The target is a STAS/SEC14 domain-containing protein from Hymenobacter.

Target sequence: MYMKILYSDDCVQVVLHDNGYRTALEVNWLNRCTGEELQRATVQAIMLARRHQVNAWIANDQGLGKLSLVDMHWAEQMLENMHRDLGLDRFALLMSDLPHNREKFSPYIQKYTKPHSPLELNLFEDIGTARAWALDPQ

Starting minibinder sequence: MEELFEFIRRFFGEDAKEVAEKFYDEFKDEISKMSDKELLKKIRKFLKDNGINGLFVPSLAQMMMLAFREIVEEQ

In silico complex, binder last:
Amino acid sequence: MYMKILYSDDCVQVVLHDNGYRTALEVNWLNRCTGEELQRATVQAIMLARRHQVNAWIANDQGLGKLSLVDMHWAEQMLENMHRDLGLDRFALLMSDLPHNREKFSPYIQKYTKPHSPLELNLFEDIGTARAWALDPQ
Amino acid sequence: MEELFEFIRRFFGEDAKEVAEKFYDEFKDEISKMSDKELLKKIRKFLKDNGINGLFVPSLAQMMMLAFREIVEEQ
Repeated sequence: MYMKILYSDDCVQVVLHDNGYRTALEVNWLNRCTGEELQRATVQAIMLARRHQVNAWIANDQGLGKLSLVDMHWAEQMLENMHRDLGLDRFALLMSDLPHNREKFSPYIQKYTKPHSPLELNLFEDIGTARAWALDPQ
Repeated sequence: MEELFEFIRRFFGEDAKEVAEKFYDEFKDEISKMSDKELLKKIRKFLKDNGINGLFVPSLAQMMMLAFREIVEEQ
């Protein structure tokens, strides 16, 4: 198991996991990041995912700020692009700890749990369980 | 270089790729002389001046900056 911090700032910490069979990019949101900072940091993570050819994404949204409607629409668009264009097969999500975000984002999450989707999305309450699932060679 | 412009096209569309190529052609010799903050500010203005949807300007500008840094580093 290999673990390396690829990028870190006040808004996000990005961690690469590689167990020789699968690679996962773990995106840990910090300090109630929202808006343009969210957008820039998400693109930073996307470019790292491309560069490292990752199989899975681990979104730790527990530290995410209160998302506006604009933020939510932008995030949905980016998730669709990530699914389509990065070749990810697993998306592990630790939902935001803010009730507002959990309520507003739930319909978008349900959109990506369709049968026969090439991307599998699952919810977790624990980062260790999310990592184990994302990296499971099965 | 073509791979990064194609990635921009896939994420943001053909119009974004064309504007990104136009920016690169015009400013490529200046990119290495600008800080990230200066480059982002210049890209954001260029995108707005060329009619890019404001919703996507911050994210596209970030992707362009990172792509251009990667292209320049490879030279």

All structures and effects on binding are computed predictions, and none has been tested experimentally.

## Variant 1: positions 7 and 67

The starting binder, the first template, receives alanine in place of Phe7 and serine in place of Ala67. Phe7 rests against target Ile46, Met47, Arg50 and Leu86, while Ala67 only grazes Met47. The result is likely a far poorer binder than the template and is dropped. No reliable binding pose emerges. Loss of the large ring is a plausible cause, although the substitutions are not separated.

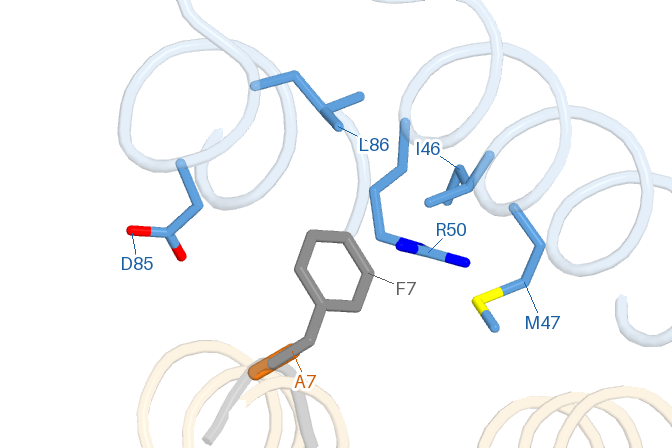
Alanine (orange) in place of Phe7 (gray), overlaid on the template's pose, with target Ile46, Met47, Arg50, Asp85 and Leu86 (blue). Here and below, any dashes link polar atoms that lie close in one sampled model; a bond that most other predictions lack is treated as absent in the text.

## Variant 2: positions 11 and 59

This variant has leucine in place of Phe11, which contacts target Ile46, Asn81, Met82 and Asp85, and glycine in place of Ser59, which contacts target Trp74. With both, the binder is predicted to grip the target better, and it becomes the template.

Leu11 packs only against Ile46 but keeps a backbone hydrogen bond to Asn81. Binder Gly59 and Leu55 gain backbone hydrogen bonds to target Gln39, Arg10 forms a salt bridge with target Asp85, and Phe12 meets target Met78. Glycine may let the binder's fourth helix settle closer, but neither substitution can be credited alone.

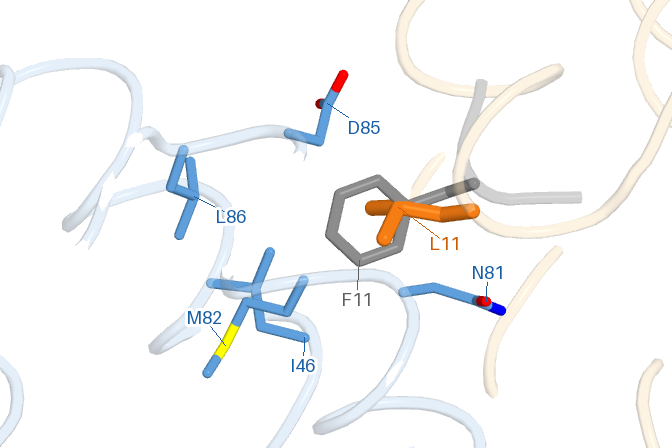
Leucine in place of Phe11, with target Ile46, Asn81, Met82, Asp85 and Leu86.

## Variant 3: positions 3 and 59

Aspartate goes in place of Glu3, which brushes target Arg50, and arginine in place of Gly59, which hydrogen-bonds to target Gln39. The pair seems to diminish predicted affinity sharply, and the template stands. Arg59 contacts target Gln39, Arg40, Val43 and Trp74, while binder Phe7 loses target Leu86 and Phe12 loses target Met78. Crowding and repulsion from Arg40 probably disturb the fit.

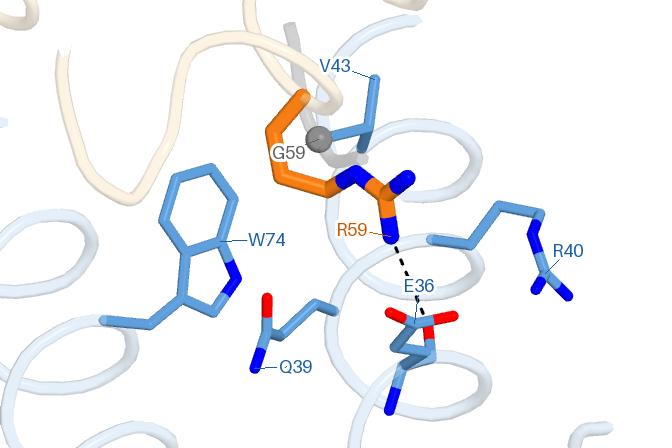
Arginine in place of Gly59, with target Glu36, Gln39, Arg40, Val43 and Trp74.

## Variant 4: positions 44 and 58

The binder takes isoleucine in place of Arg44, which pairs with target Glu36 near Arg40, and leucine in place of Pro58, which touches target Glu36 and Gln39. This mutant is expected to bind far less avidly than the template and is set aside. Ile44 makes no lasting contact, and Leu58 retains only Glu36. The lost salt bridge and altered packing may both contribute.

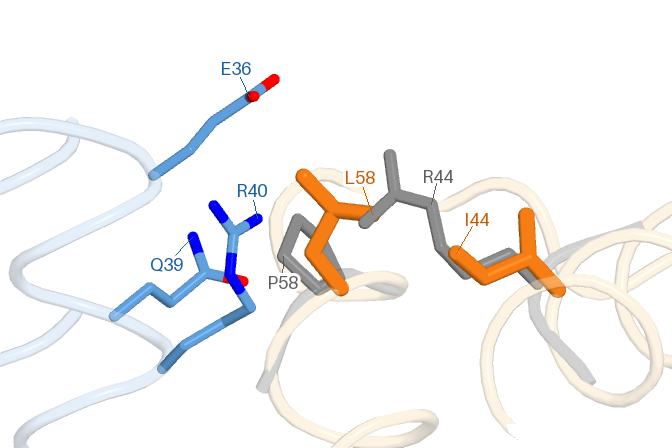
Leucine in place of Pro58 and isoleucine in place of Arg44, with target Glu36, Gln39 and Arg40.

## Variant 5: position 7

The only substitution is isoleucine in place of Phe7, whose ring lies against target Ile46, Met47, Arg50, Asp85 and Leu86. The variant is likely a much poorer binder than the template and is not kept. Ile7 touches only Arg50, which suggests that hydrophobicity is insufficient here without the ring's reach and breadth.

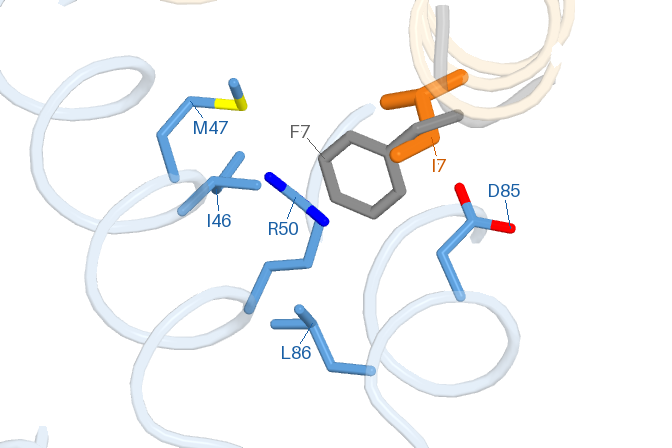
Isoleucine in place of Phe7, with target Ile46, Met47, Arg50, Asp85 and Leu86.

## Variant 6: position 62

Glutamate stands in place of Gln62, which contacts target Arg40 and Val43 and hydrogen-bonds to Gln44. With it, the modeled binder grips the target better and becomes the template. Glu62 preserves these interactions and also packs against Gln44. A negative charge of similar shape probably suits the neighboring Arg40, although no salt bridge appears in this model.

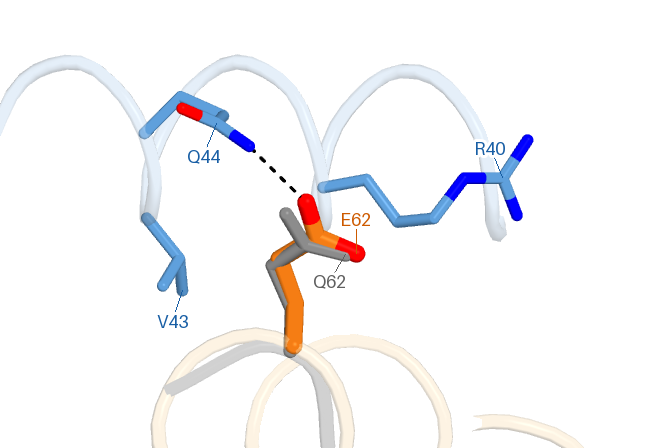
Glutamate in place of Gln62, with target Arg40, Val43 and Gln44.

## Variant 7: positions 10 and 62

This variant carries tyrosine in place of Arg10, the salt-bridge partner of target Asp85, and glutamine in place of Glu62, which touches target Arg40, Val43 and Gln44. Together they seem to diminish computed affinity greatly, and neither is retained. Tyr10 touches Asp85 without pairing charges, and Gln62 undoes the preceding gain. Both substitutions plausibly weaken charge complementarity.

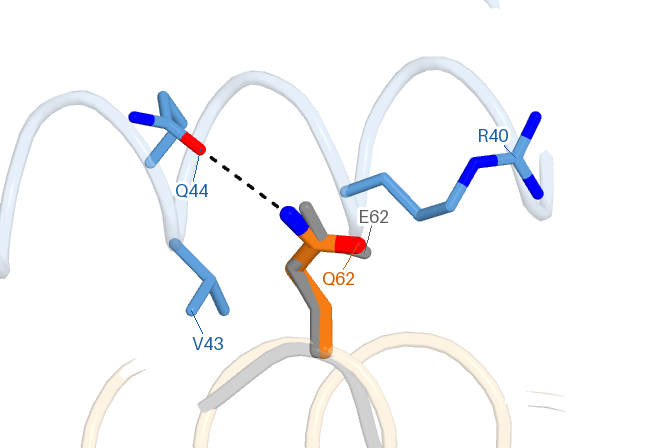
Glutamine in place of Glu62, with target Arg40, Val43 and Gln44.

## Variant 8: position 56

Glutamine goes in place of Phe56, which leans on target Trp74. By prediction, this mutant should bind far less avidly than the template, which stays. Gln56 finds no stable partner. Binder Pro58 now meets Trp74, but Leu11 loses contacts with target Ile46 and Asn81, and Arg44 loses its salt bridge. The aromatic contact may therefore help orient the whole binder.

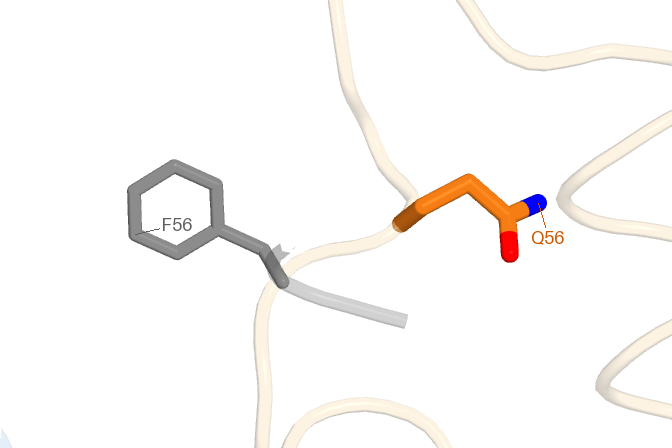
Glutamine in place of Phe56, with the template overlaid on the new pose and no target residue near enough to draw.

## Variant 9: position 66

The binder has glutamate in place of Leu66, which lies against target Gln44 and Met47. It is likely a far poorer binder than the template and is discarded. Glu66 keeps both neighbors, hydrogen-bonds to Gln44 and forms a salt bridge with target Arg51. These gains do not explain the result, but stripping water from a charge beside Met47 may cost more than they return.

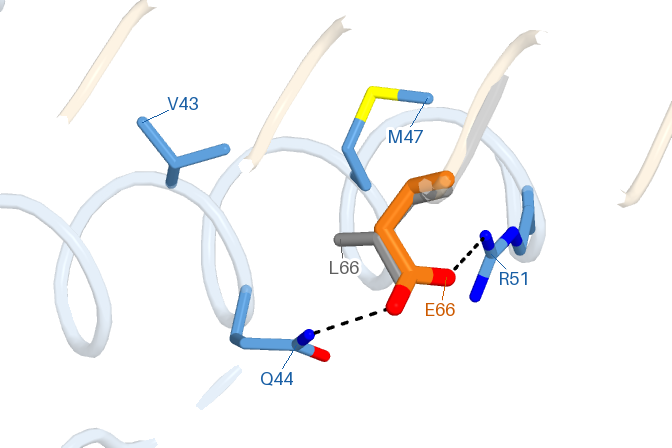
Glutamate in place of Leu66, with target Val43, Gln44, Met47 and Arg51.

## Variant 10: position 55

Phenylalanine is put in place of Leu55, which makes a backbone hydrogen bond to target Gln39. With it, the binder's predicted grip is about the same, and the template is unchanged. Phe55 keeps the bond and reaches target Val70 and Trp74, but this packing apparently adds little.

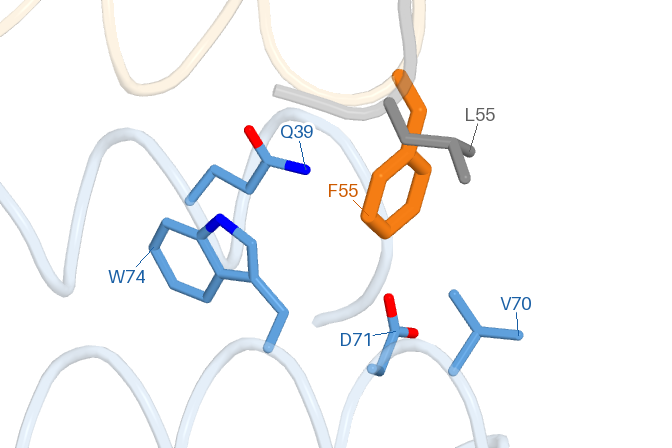
Phenylalanine in place of Leu55, with target Gln39, Val70, Asp71 and Trp74.

## Variant 11: position 12

Tryptophan stands in place of Phe12, which contacts target Met78. The substitution seems to leave predicted affinity intact and is not carried forward. Trp12 spans target Trp74 and Met78, while binder Leu11 trades target Ile46 for Asp85. The larger ring appears to fit without net benefit.

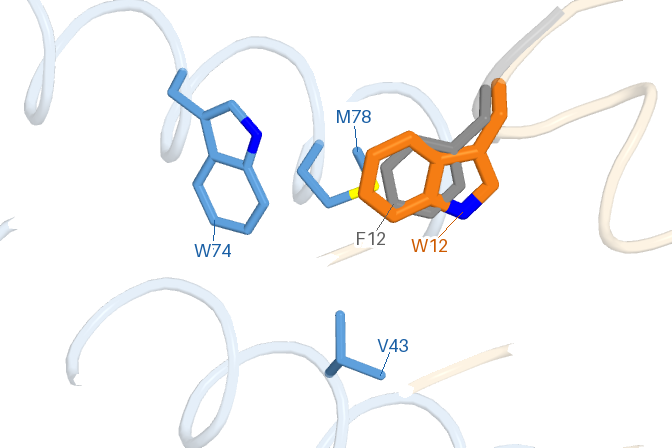
Tryptophan in place of Phe12, with target Val43, Trp74 and Met78.

## Variant 12: positions 7 and 67

Arginine in place of Phe7 accompanies valine in place of Ala67. Phe7 contacts target Ile46, Met47, Arg50, Asp85 and Leu86, and Ala67 skims Met47. The mutant is expected to bind much less avidly than the template and is dropped. Its placement on the target is uncertain. A positive charge probably suits this largely nonpolar patch beside Arg50 poorly, though valine may also interfere.

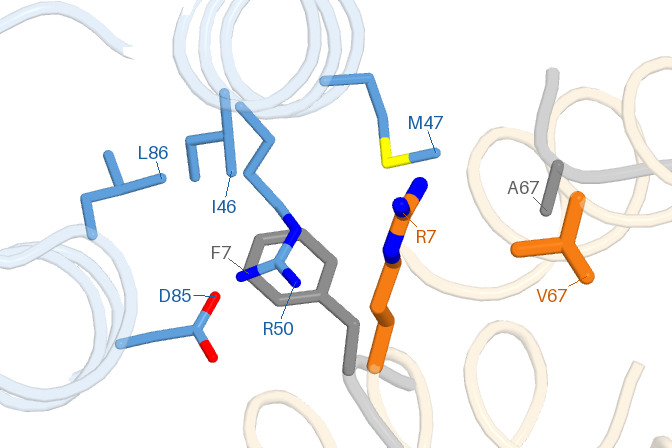
Arginine in place of Phe7 and valine in place of Ala67, with target Ile46, Met47, Arg50, Asp85 and Leu86.

## Variant 13: positions 11 and 40

Phenylalanine goes in place of both Leu11, which touches target Ile46 and Asn81, and Leu40, which has no consistent target contact. The variant is likely a better binder than the template and replaces it.

The restored Phe11 contacts target Ile46, Asn81, Met82, Asp85 and Leu86, and Phe40 lies against target Glu36 and Arg40. Binder Glu62 now forms a salt bridge with Arg40, and Leu55 reaches target Trp74. Fuller packing is a likely reason, although each ring's share is unknown.

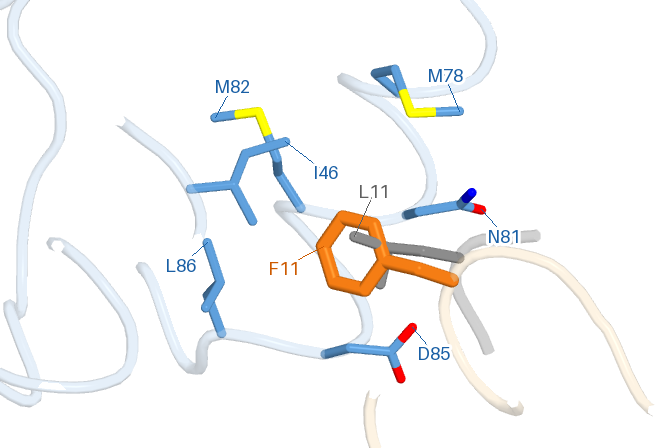
Phenylalanine in place of Leu11, with target Ile46, Met78, Asn81, Met82, Asp85 and Leu86.

## Variant 14: positions 7 and 59

This variant has isoleucine in place of Phe7, which contacts target Ile46, Met47, Arg50 and Leu86, and tyrosine in place of Gly59, which hydrogen-bonds to target Gln39. With these, the binder is predicted to grip far worse, and the template stands. Modeling yields no dependable pose. Ile7 is already unfavorable alone in variant 5, so any additional crowding by tyrosine remains conjecture.

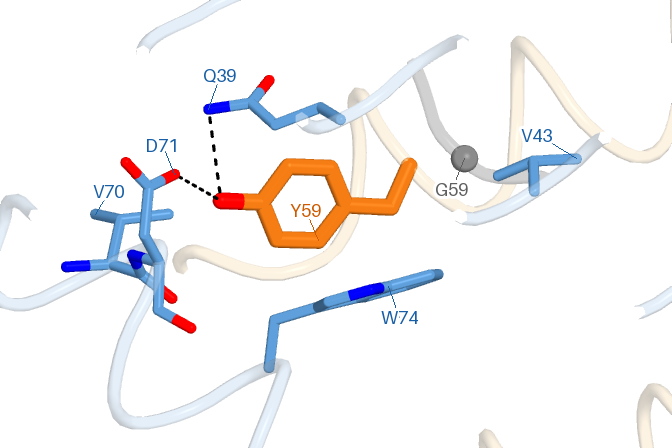
Tyrosine in place of Gly59, with target Gln39, Val43, Val70, Asp71 and Trp74.

## Variant 15: position 55

Phenylalanine again stands in place of Leu55, which now touches target His73 and Trp74 besides bonding to Gln39. It seems to leave modeled affinity intact, and leucine stays. Phe55 adds target Val70, while binder Phe56 loses Trp74, so the changes may offset each other.

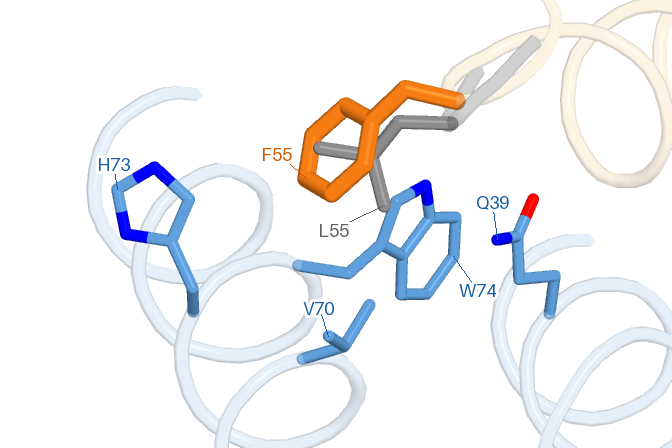
Phenylalanine in place of Leu55, with target Gln39, Val70, His73 and Trp74.

## Variant 16: position 70

The binder takes proline in place of Glu70, which forms a salt bridge with target Arg50. The mutant is predicted to bind less avidly than the template and is not kept. Pro70 only brushes target Arg51. The missing charge pair probably matters, and proline may also distort the fourth helix.

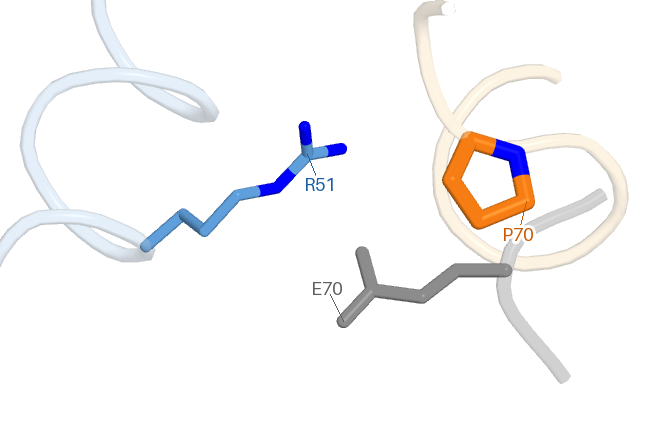
Proline in place of Glu70, with target Arg51 and the template overlaid on the new pose.

## Variant 17: positions 44 and 66

Tyrosine goes in place of Arg44, which pairs with target Glu36, and arginine in place of Leu66, which contacts target Gln44 and Met47. This is likely a far poorer binder than the template and is set aside. No trustworthy pose is available. Possible causes are the removal of a salt bridge and, as in variant 9, a charge beside Met47.

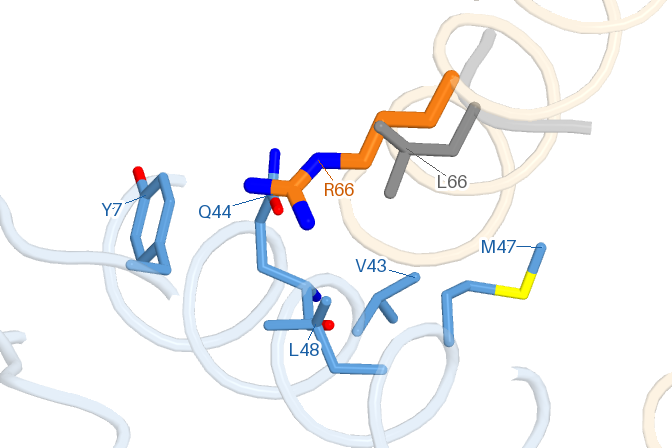
Arginine in place of Leu66, overlaid on the template's pose, with target Tyr7, Val43, Gln44, Met47 and Leu48.

## Final design

Variant 13 is the best design overall and is predicted to bind far better than the start. It carries phenylalanine in place of Leu40, glycine in place of Ser59 and glutamate in place of Gln62, with position 11 back to phenylalanine.

Final sequence: MEELFEFIRRFFGEDAKEVAEKFYDEFKDEISKMSDKELFKKIRKFLKDNGINGLFVPGLAEMMMLAFREIVEEQ

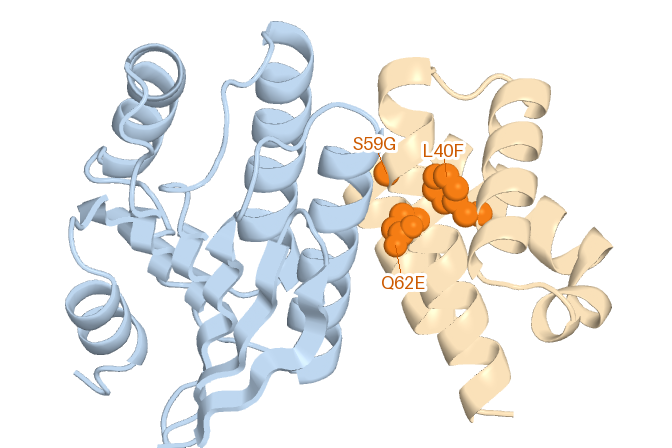
The final complex, with the target pale blue, the binder pale orange and side chains that differ from the start as orange spheres.

## What the predictions favor

On the binder's first helix, the predictions favor phenylalanine at positions 7 and 11, covering the target patch around Ile46, Met47, Met82 and Leu86. The evidence is strongest at position 7, whereas position 11 changes only alongside other substitutions. On the fourth helix, they favor an aromatic residue at 56 against target Trp74, a nonpolar one at 66 against target Met47, and probably glycine at 59 beside target Gln39. Binder Phe40 may extend the packing, while larger side chains at 12 and 55 bring no evident gain.

Around this core, the models favor complementary charges: binder Glu62 with target Arg40, binder Glu70 with target Arg50 and, less certainly, binder Arg10 and Arg44 with target Asp85 and Glu36, respectively. They argue against removing the rings at 7 or 56, placing proline at 70 and, tentatively, adding bulk at 59. They also disfavor a charge at 66, even one that forms a new salt bridge.